An arginine on a β-strand stood out at this site on ribosomal RNA small subunit methyltransferase D, a positive charge amid leucines, alanines, a phenylalanine and a tryptophan. Against it lay the sheet of a 74-residue minibinder. All structures and binding effects described here came from calculation, and none from experiment.

Target sequence: MARRGSVRIVAGRWRGRRIPVPPAPGLRPTPGRLRETLFNWLGPGIEGARVLDAFAGSGALGLEAASRGAAFVLMLERDRRVAAHLRRQVEALGAGATVRVAAADALAWLRRPPDAAGGPFDLVFLDPPFGAGLMGPALARLAAGGWLAPGGRVYGEQPARAPLPELPAGWRIVRRSRAGDALGWLAEPPASRNGPEAQAGGTLPRD

Starting binder: MKGSLTARTRRGNRVTANFEIVPGSTLFVEVYLDDEFLRIYRFKFRRISRRRAEAVARRVLRAALARQNELEAR

Computed backbone of the complex, before any changes:
């Protein structure tokens, strides 16, 4: 009872740490079992990965990725109060060299030209609010180019009773698993050459 | 170590570059238009001072401001 409203990091450098979940309507952490399943699917591929947690919420997915060895995790969270809470948790973990939090609407942000993005990413988590119709548009924007590195993968989470989304051309769901009322899946774009190379966020802009 | 630089477009909109040096001589610069997050940059250095970090952030801000002025002129 004293732990209501928290998420436990399952593995990695912060294994066992509890992350408080802020009191916000509709904020729902990914079930612990589903998180374990996802990271089992990813295996050693999480080490050194650049990760986008597009609908960060409680931070359960992005913080777990960082704990397991991701090199960079960008967390987007639309609610400014939730984003501020996440920043405090990142600071408390000492994770600021790896994890960054931005208050942003993920769909609006993904509409930007790829050179503005800070990508490419090896892994994108899509855990939008259930019922908001955001999964399809998010997938479409990722497929439009520049967001995924070669071999990049996308994790999606949706209501277990909802139909799977219509995937962009050539994309395949390669894993799926259910935990309670949630269904998680892992998708891969086609193995062919991706679109134009995304501009890396490590370059000083020129005037 | 943190800082913030702000400038306004010709139409009065605010462009902000927030910067932070983190362990590993890494500099993050986050760009906002008003309160909307636009872009994040990650720069890695062999060593970095506050003065150098601010200089980098200022160049990022100037580029973002120029781009935004061009967009607003359309």
């Amino acid at each position: 009872m004293a732990r209501r409203g928290s998420v436990r990091i399952v593995a990695g450098r912060w294994r066992g740490r509890r992350i408080p979940v802020p009191p916000a309507p509709g904020l729902r952490p990914t079930p612990g079992r589903l998180r374990e399943t996802l990271f089992n699917w990813l295996g050693p591929g999480i080490e050194g990965a650049r990760v986008l947690d597009a609908f960060a919420g409680s931070g359960a997915l992005g913080l777990e990725a960082a704990s397991r060895g991701a090199a960079f995790v960008l967390m987007l969270e639309r609610d400014r109060r939730v984003a501020a809470h996440l920043r405090r948790q990142v600071e408390a973990l000492g994770a600021g060299a790896t994890v960054r939090v931005a208050a942003a609407d993920a769909l609006a942000w993904l509409r930007r030209p790829p050179d503005a993005a800070g990508g490419p990413f090896d892994l994108v988590f899509l855990d939008p609010p259930f019922g908001a119709g955001l999964m399809g548009p998010a997938l479409a924007r990722l497929a439009a180019g520049g967001w995924l590195a070669p071999g990049g993968r996308v994790y999606g989470e949706q209501p277990a009773r909802a139909p799977l989304p219509e995937l962009p051309a050539g994309w395949r769901i390669v894993r799926r698993s259910r935990a309670g009322d949630a269904l998680g899946w892992l998708a891969e774009p086609p193995a062919s050459r991706n679109g134009p190379e995304a501009q890396a966020g490590g370059t000083l802009p020129r005037d | 170590m943190k800082g913030s630089l702000t400038a306004r477009t010709r139409r009065g909109n605010r462009v902000t570059a927030n910067f932070e040096i983190v362990p590993g001589s890494t500099l993050f610069v986050e760009v906002y238009l008003d309160d909307e997050f636009l872009r994040i940059y990650r720069f890695k250095f062999r060593r970095i001072s506050r003065r150098r970090a601010e200089a980098v952030a200022r160049r990022v801000l100037r580029a973002a401001l120029a781009r935004q002025n061009e967009l607003e002129a359309r």

In the starting model, the target's Arg100 formed salt bridges with the binder's Glu20 and Glu30, while the binder's fourth strand ran past the target's Leu74, Trp109 and Ala116. Each step edited the best design so far, called the parent.

The first step put glutamine in place of the binder's Arg42, a fourth-strand residue that rested on the target's Phe72, close to the like charge of Arg50. The edit was predicted to be helpful. Gln42 hydrogen-bonded to Arg50, so a neutral polar group had probably turned a repulsion into an attraction. This design became the parent.

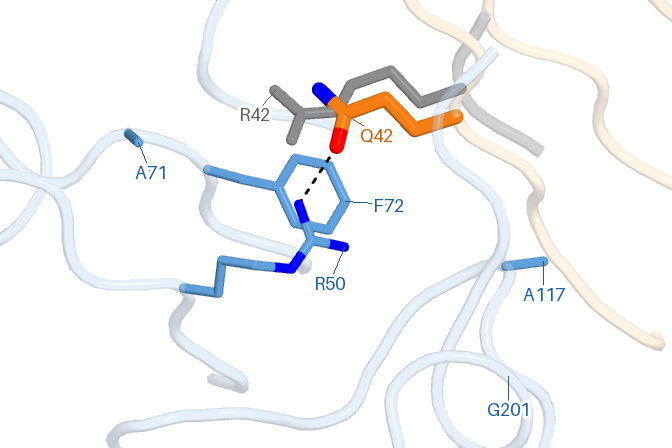
Glutamine in place of Arg42 near the target's Arg50 and Phe72, with the old side chain gray, the new one orange and target residues blue. Throughout, dashed lines are the polar contacts of just the one model drawn; the text goes by what most predictions agree on, which may be fewer bonds.

Next came tyrosine in place of Glu30, the third-strand partner of the target's Arg100. This was expected to hurt badly, and the binder could no longer be placed with confidence. There were no reliable new contacts to read, but the loss of a negative charge beside the arginine was a likely cause. The parent kept Glu30.

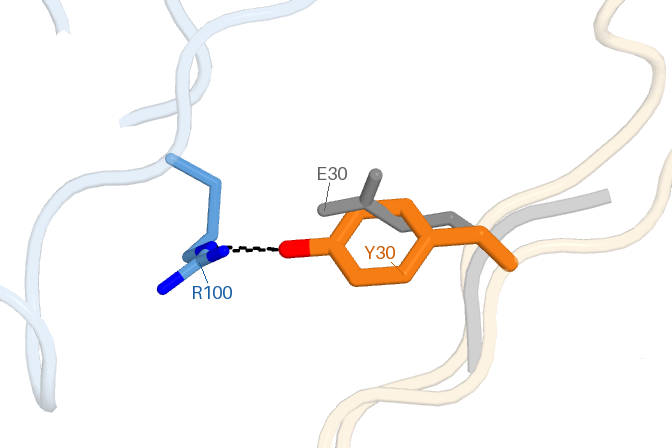
Tyrosine in place of Glu30, shown with the target's Arg100.

Glycine was then tried in place of Arg39, a fourth-strand residue that made a salt bridge with the target's Asp115 in the parent. The result was expected to be a much stronger binder. Gly39 only grazed the target's Trp109, Ala116 and Ala117, but its neighbors gained hydrogen bonds: the backbone of Ile40 to that of Ala117, and Tyr41 to the backbone of Ala116. Removing the side chain apparently let the strand settle closer, which was worth more than the salt bridge. Gly39 was carried forward.

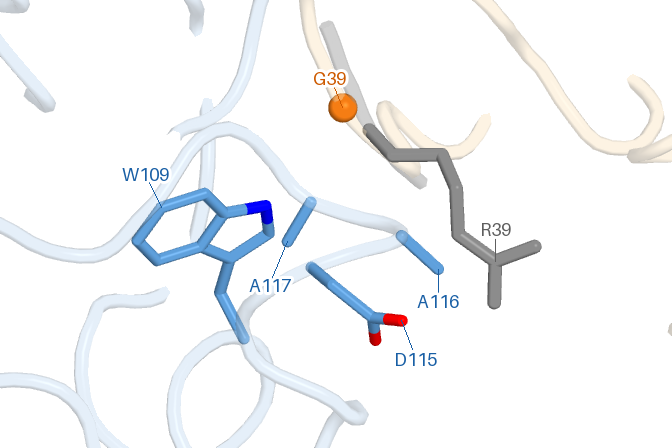
Glycine in place of Arg39, beside the target's Trp109, Asp115, Ala116 and Ala117.

The following step set tyrosine in place of Phe37, whose ring lay in a hydrophobic patch formed by the target's Leu74, Leu76, Ala102, Ala104 and Trp109. It was predicted to be harmless, though no improvement. Tyr37 kept the alanines and the tryptophan but left the leucines, and the binder lost Tyr41's hydrogen bond and Arg67's packing at Ala116. The contacts did not explain why these losses cost so little. Phe37 stayed.

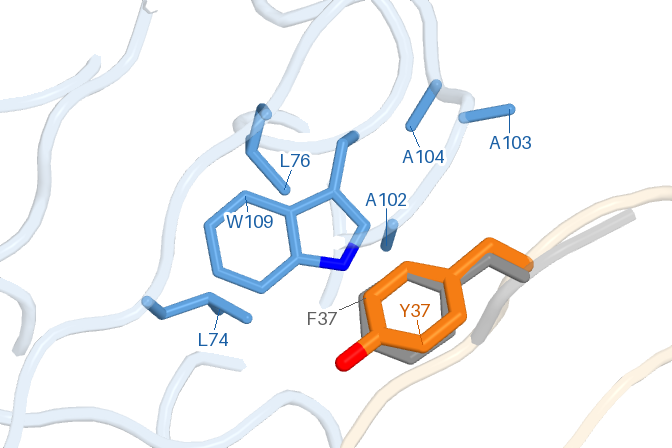
Tyrosine in place of Phe37, among the target's Leu74, Leu76, Ala102, Ala104 and Trp109.

Two edits then came together: isoleucine in place of Tyr41, which lay against the target's Ala116 and bonded to its backbone, and arginine in place of Ala63, a helix residue with no lasting target contact. The pair was superior by the score. Ile41 merely brushed Ala116, Arg63 found no steady partner, and the binder's Arg67 stopped packing on Ala116. Isoleucine favors strands and might have steadied the sheet, but the contacts offered no explanation, and neither edit could be credited alone. Both entered the parent.

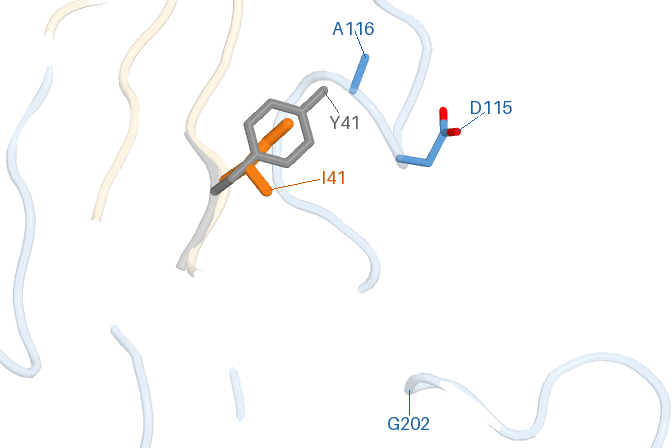
Isoleucine in place of Tyr41, near the target's Asp115 and Ala116.

Another step placed proline in place of Phe37, which in this parent touched the target's Leu74, Leu76, Ala102 and Trp109. It was expected neither to help nor to hurt. Pro37 retained Ala102 and Trp109, while the backbone hydrogen bonds from the binder's Leu38 to Trp109 and Ile40 to Ala117 disappeared. New contacts may have compensated: Ile40 packed on Ala102, Ile41 on Ala116, and Gln42 bonded to the backbone of the target's Ala71. The parent was retained.

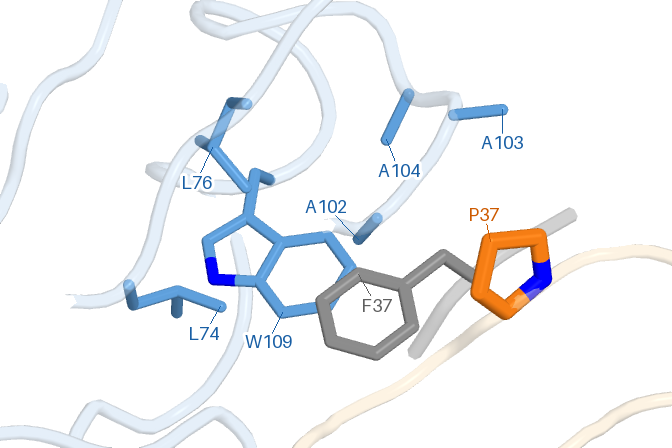
Proline in place of Phe37, facing the target's Leu74, Leu76, Ala102 and Trp109.

On the binder's helix, glutamine went in place of Leu71, which had no consistent contact with the target. The variant was level with the parent by the score. Gln71 made no such contact either, so the position seemed to lie outside the interface, and the edit was dropped.

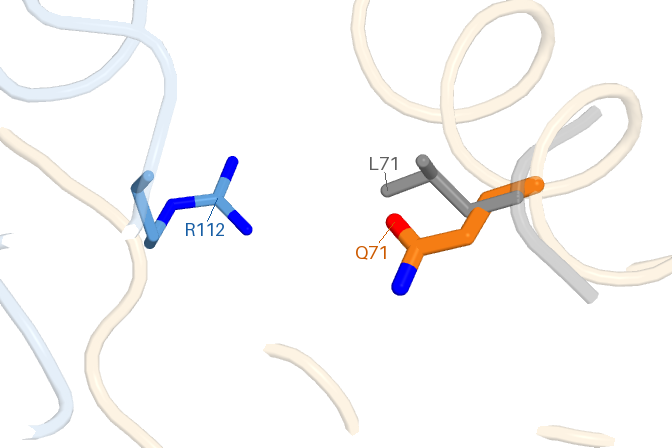
Glutamine in place of Leu71, shown with the target's Arg112.

Alanine in place of Pro23, a loop residue that skimmed the target's Ala97, was combined with isoleucine in place of Phe37, the ring against the leucines, Ala102 and Trp109. Together they were predicted to be harmless, without a gain. Ala23 drew clear of the target, while Ile37 packed on Ala102 and Trp109 and made a backbone hydrogen bond to the target's Arg112. As with proline, the backbone bonds of Leu38 and Ile40 gave way to contacts through Ile41 and Gln42, and the binder's Glu36 also paired with Arg112. The strand seemed to have another, equally good way to lie. Neither edit was kept.

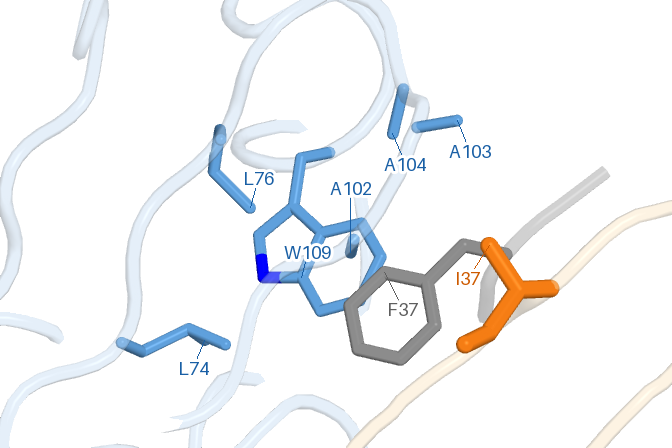
Isoleucine in place of Phe37, beside the target's Leu74, Leu76, Ala102 and Trp109.

Arginine then returned in place of Gly39, which sat lightly against the target's Trp109, Ala116 and Ala117. The edit was predicted to be very harmful. Yet Arg39 packed on both alanines and bonded to the backbone of Ala116, while the binder's Val22 gained the target's Gly96 and Glu36 paired with Arg112. Extra contacts evidently did not ensure a better fit, and the long side chain probably crowded a close approach. Gly39 remained.

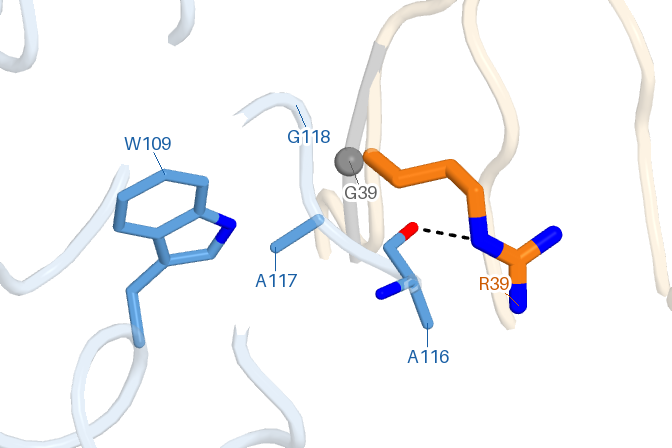
Arginine in place of Gly39, next to the target's Trp109, Ala116, Ala117 and Gly118.

The next step paired proline in place of Glu30, the partner of the target's Arg100, with tyrosine in place of Phe37, the ring in the hydrophobic patch. This design was far inferior by the score and had no trustworthy placement on the target. Since Tyr37 alone had been tolerated in an earlier parent, suspicion fell on Pro30, which removed the charge and could also have disrupted the strand's hydrogen bonding. Both edits were discarded.

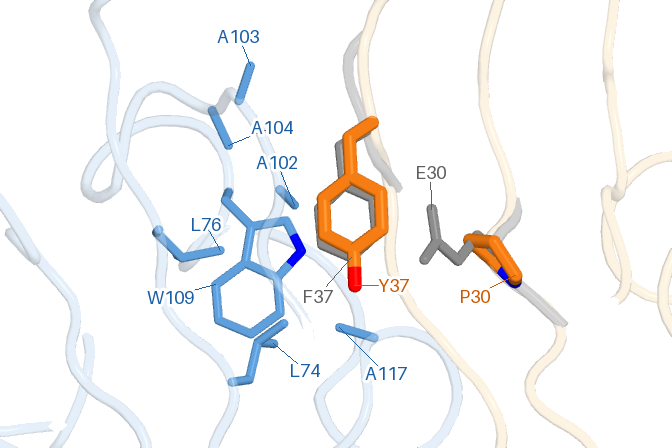
The variant with tyrosine in place of Phe37 and proline in place of Glu30, overlaid on the parent's pose near the target's Leu74, Leu76, Ala102 and Trp109.

Glutamate in place of Asp35, a loop residue at the fringe of the target's Arg80, was tested with leucine in place of Phe37, which touched Leu74, Leu76, Ala102 and Trp109. The variant was expected to be a weaker binder. Glu35 stayed at the fringe of Arg80, Leu37 packed on Ala102, Ala104 and Trp109, and Gln42 reached the target's Phe72. Contact with the target's leucines was lost, but tolerated replacements had lost it too, so the cause was unclear. The parent stood.

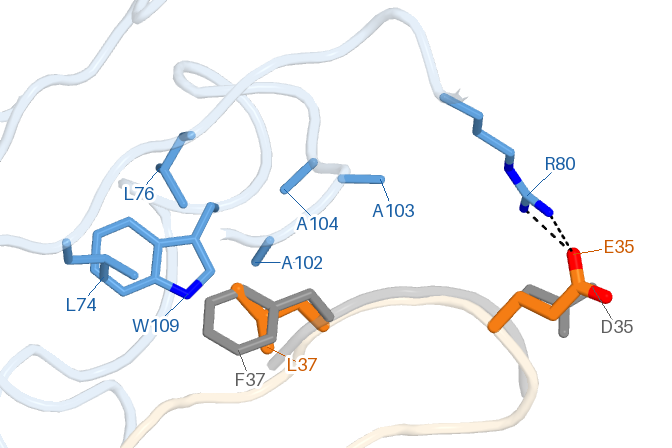
Leucine in place of Phe37 and glutamate in place of Asp35, with the target's Leu76, Arg80, Ala102 and Trp109.

Valine followed in place of Arg67, a helix residue in faint contact with the target's Pro113 and Ala116. No real change in binding was predicted. Val67 packed on Pro113 and the binder's Gln42 on Phe72, contacts perhaps too peripheral to matter. Arg67 was kept.

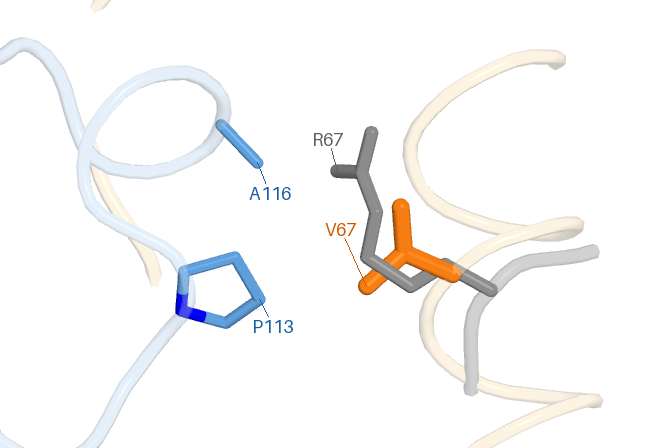
Valine in place of Arg67, near the target's Pro113 and Ala116.

Tyrosine was put in place of Gly39, the light contact with the target's Trp109, Ala116 and Ala117. It was expected to hurt greatly. The ring packed on both alanines and the binder's Val22 reached Gly96, but Ile40 lost its backbone bond to Ala117. With an aromatic and a charged residue both faring poorly here, bulk was the likeliest problem. The parent kept its glycine.

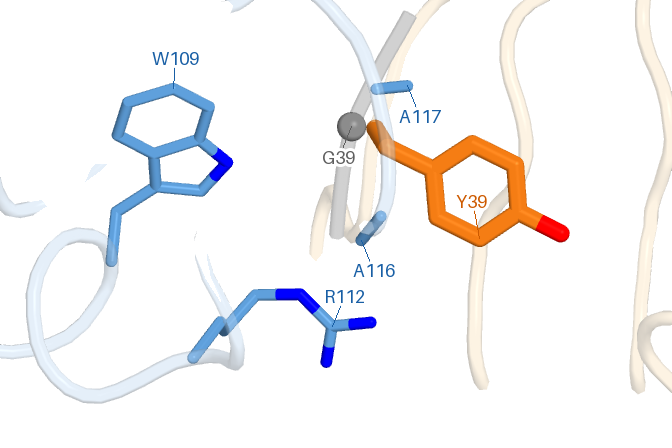
Tyrosine in place of Gly39, with the target's Trp109, Arg112, Ala116 and Ala117.

A further step combined alanine in place of Val22, which lay on the target's Ala97 from the second strand, with aspartate in place of Phe28, which covered Phe72, Ala97 and Arg100 from the third. The design was expected to be a far weaker binder. Asp28 formed a salt bridge with Arg100 but gave up Phe72 and Ala97, and Ala22 hardly reached Ala97. The binder shifted, bringing Pro23 onto Ala97, Ile41 onto Ala116 and Gln42 onto Phe72. Added charge apparently could not replace the hydrophobic cover, though the two edits' shares were unknown. Neither was adopted.

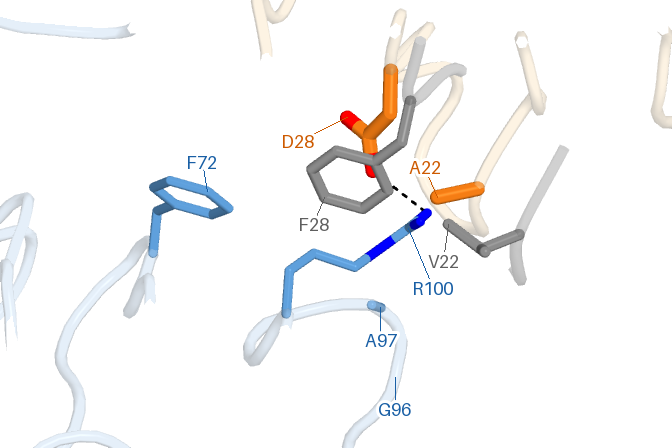
Aspartate in place of Phe28 and alanine in place of Val22, by the target's Phe72, Gly96, Ala97 and Arg100.

Glutamate was also tried alone in place of Asp35, the loop residue just touching the target's Arg80. It was predicted to be harmless but brought no advantage, and was not kept. Glu35 made a backbone hydrogen bond to Arg80. This suggested that the earlier paired loss had come from Leu37, alone or in combination.

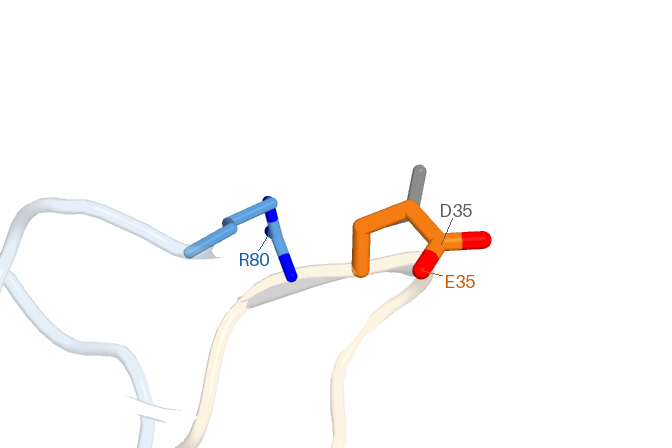
Glutamate in place of Asp35, beside the target's Arg80.

The best design overall carried Gly39, Ile41, Gln42 and Arg63. It was far superior to the start by the score, and its interface was modelled with confidence.

Final binder: MKGSLTARTRRGNRVTANFEIVPGSTLFVEVYLDDEFLGIIQFKFRRISRRRAEAVARRVLRRALARQNELEAR

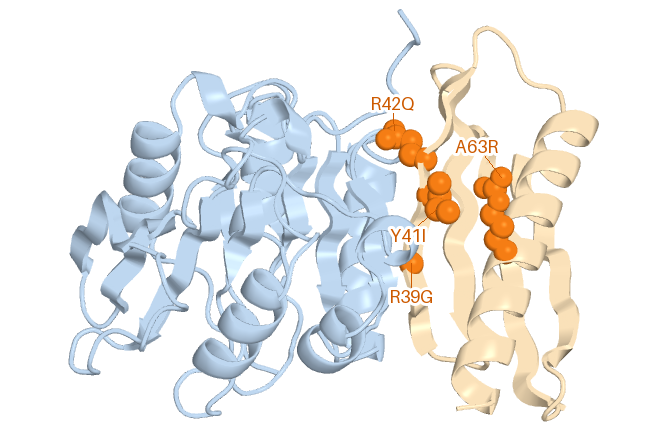
The final complex, with the target pale blue, the binder pale orange and the side chains that differ from the start as orange spheres.

Overall, the predictions favored a binder that met the target's Arg100 with acidic side chains, at position 30 and, untested by any edit, position 20. Beside them they favored hydrophobic cover for the target's Phe72 and Ala97, supplied by Phe28 and Val22. Along the fourth strand, Phe37 and Ile40 filled the patch around Leu74, while Leu38 and Ile40 made backbone hydrogen bonds to Trp109 and Ala117. Position 37 accepted several hydrophobic or aromatic shapes, though apparently not leucine, and none surpassed phenylalanine. Position 39 did best with no side chain, and position 42 with a neutral hydrogen-bonding one. The features to avoid were bulk at 39, positive charge facing the target's Arg50, loss of the acid at 30, and stripping the hydrophobic pair at 22 and 28.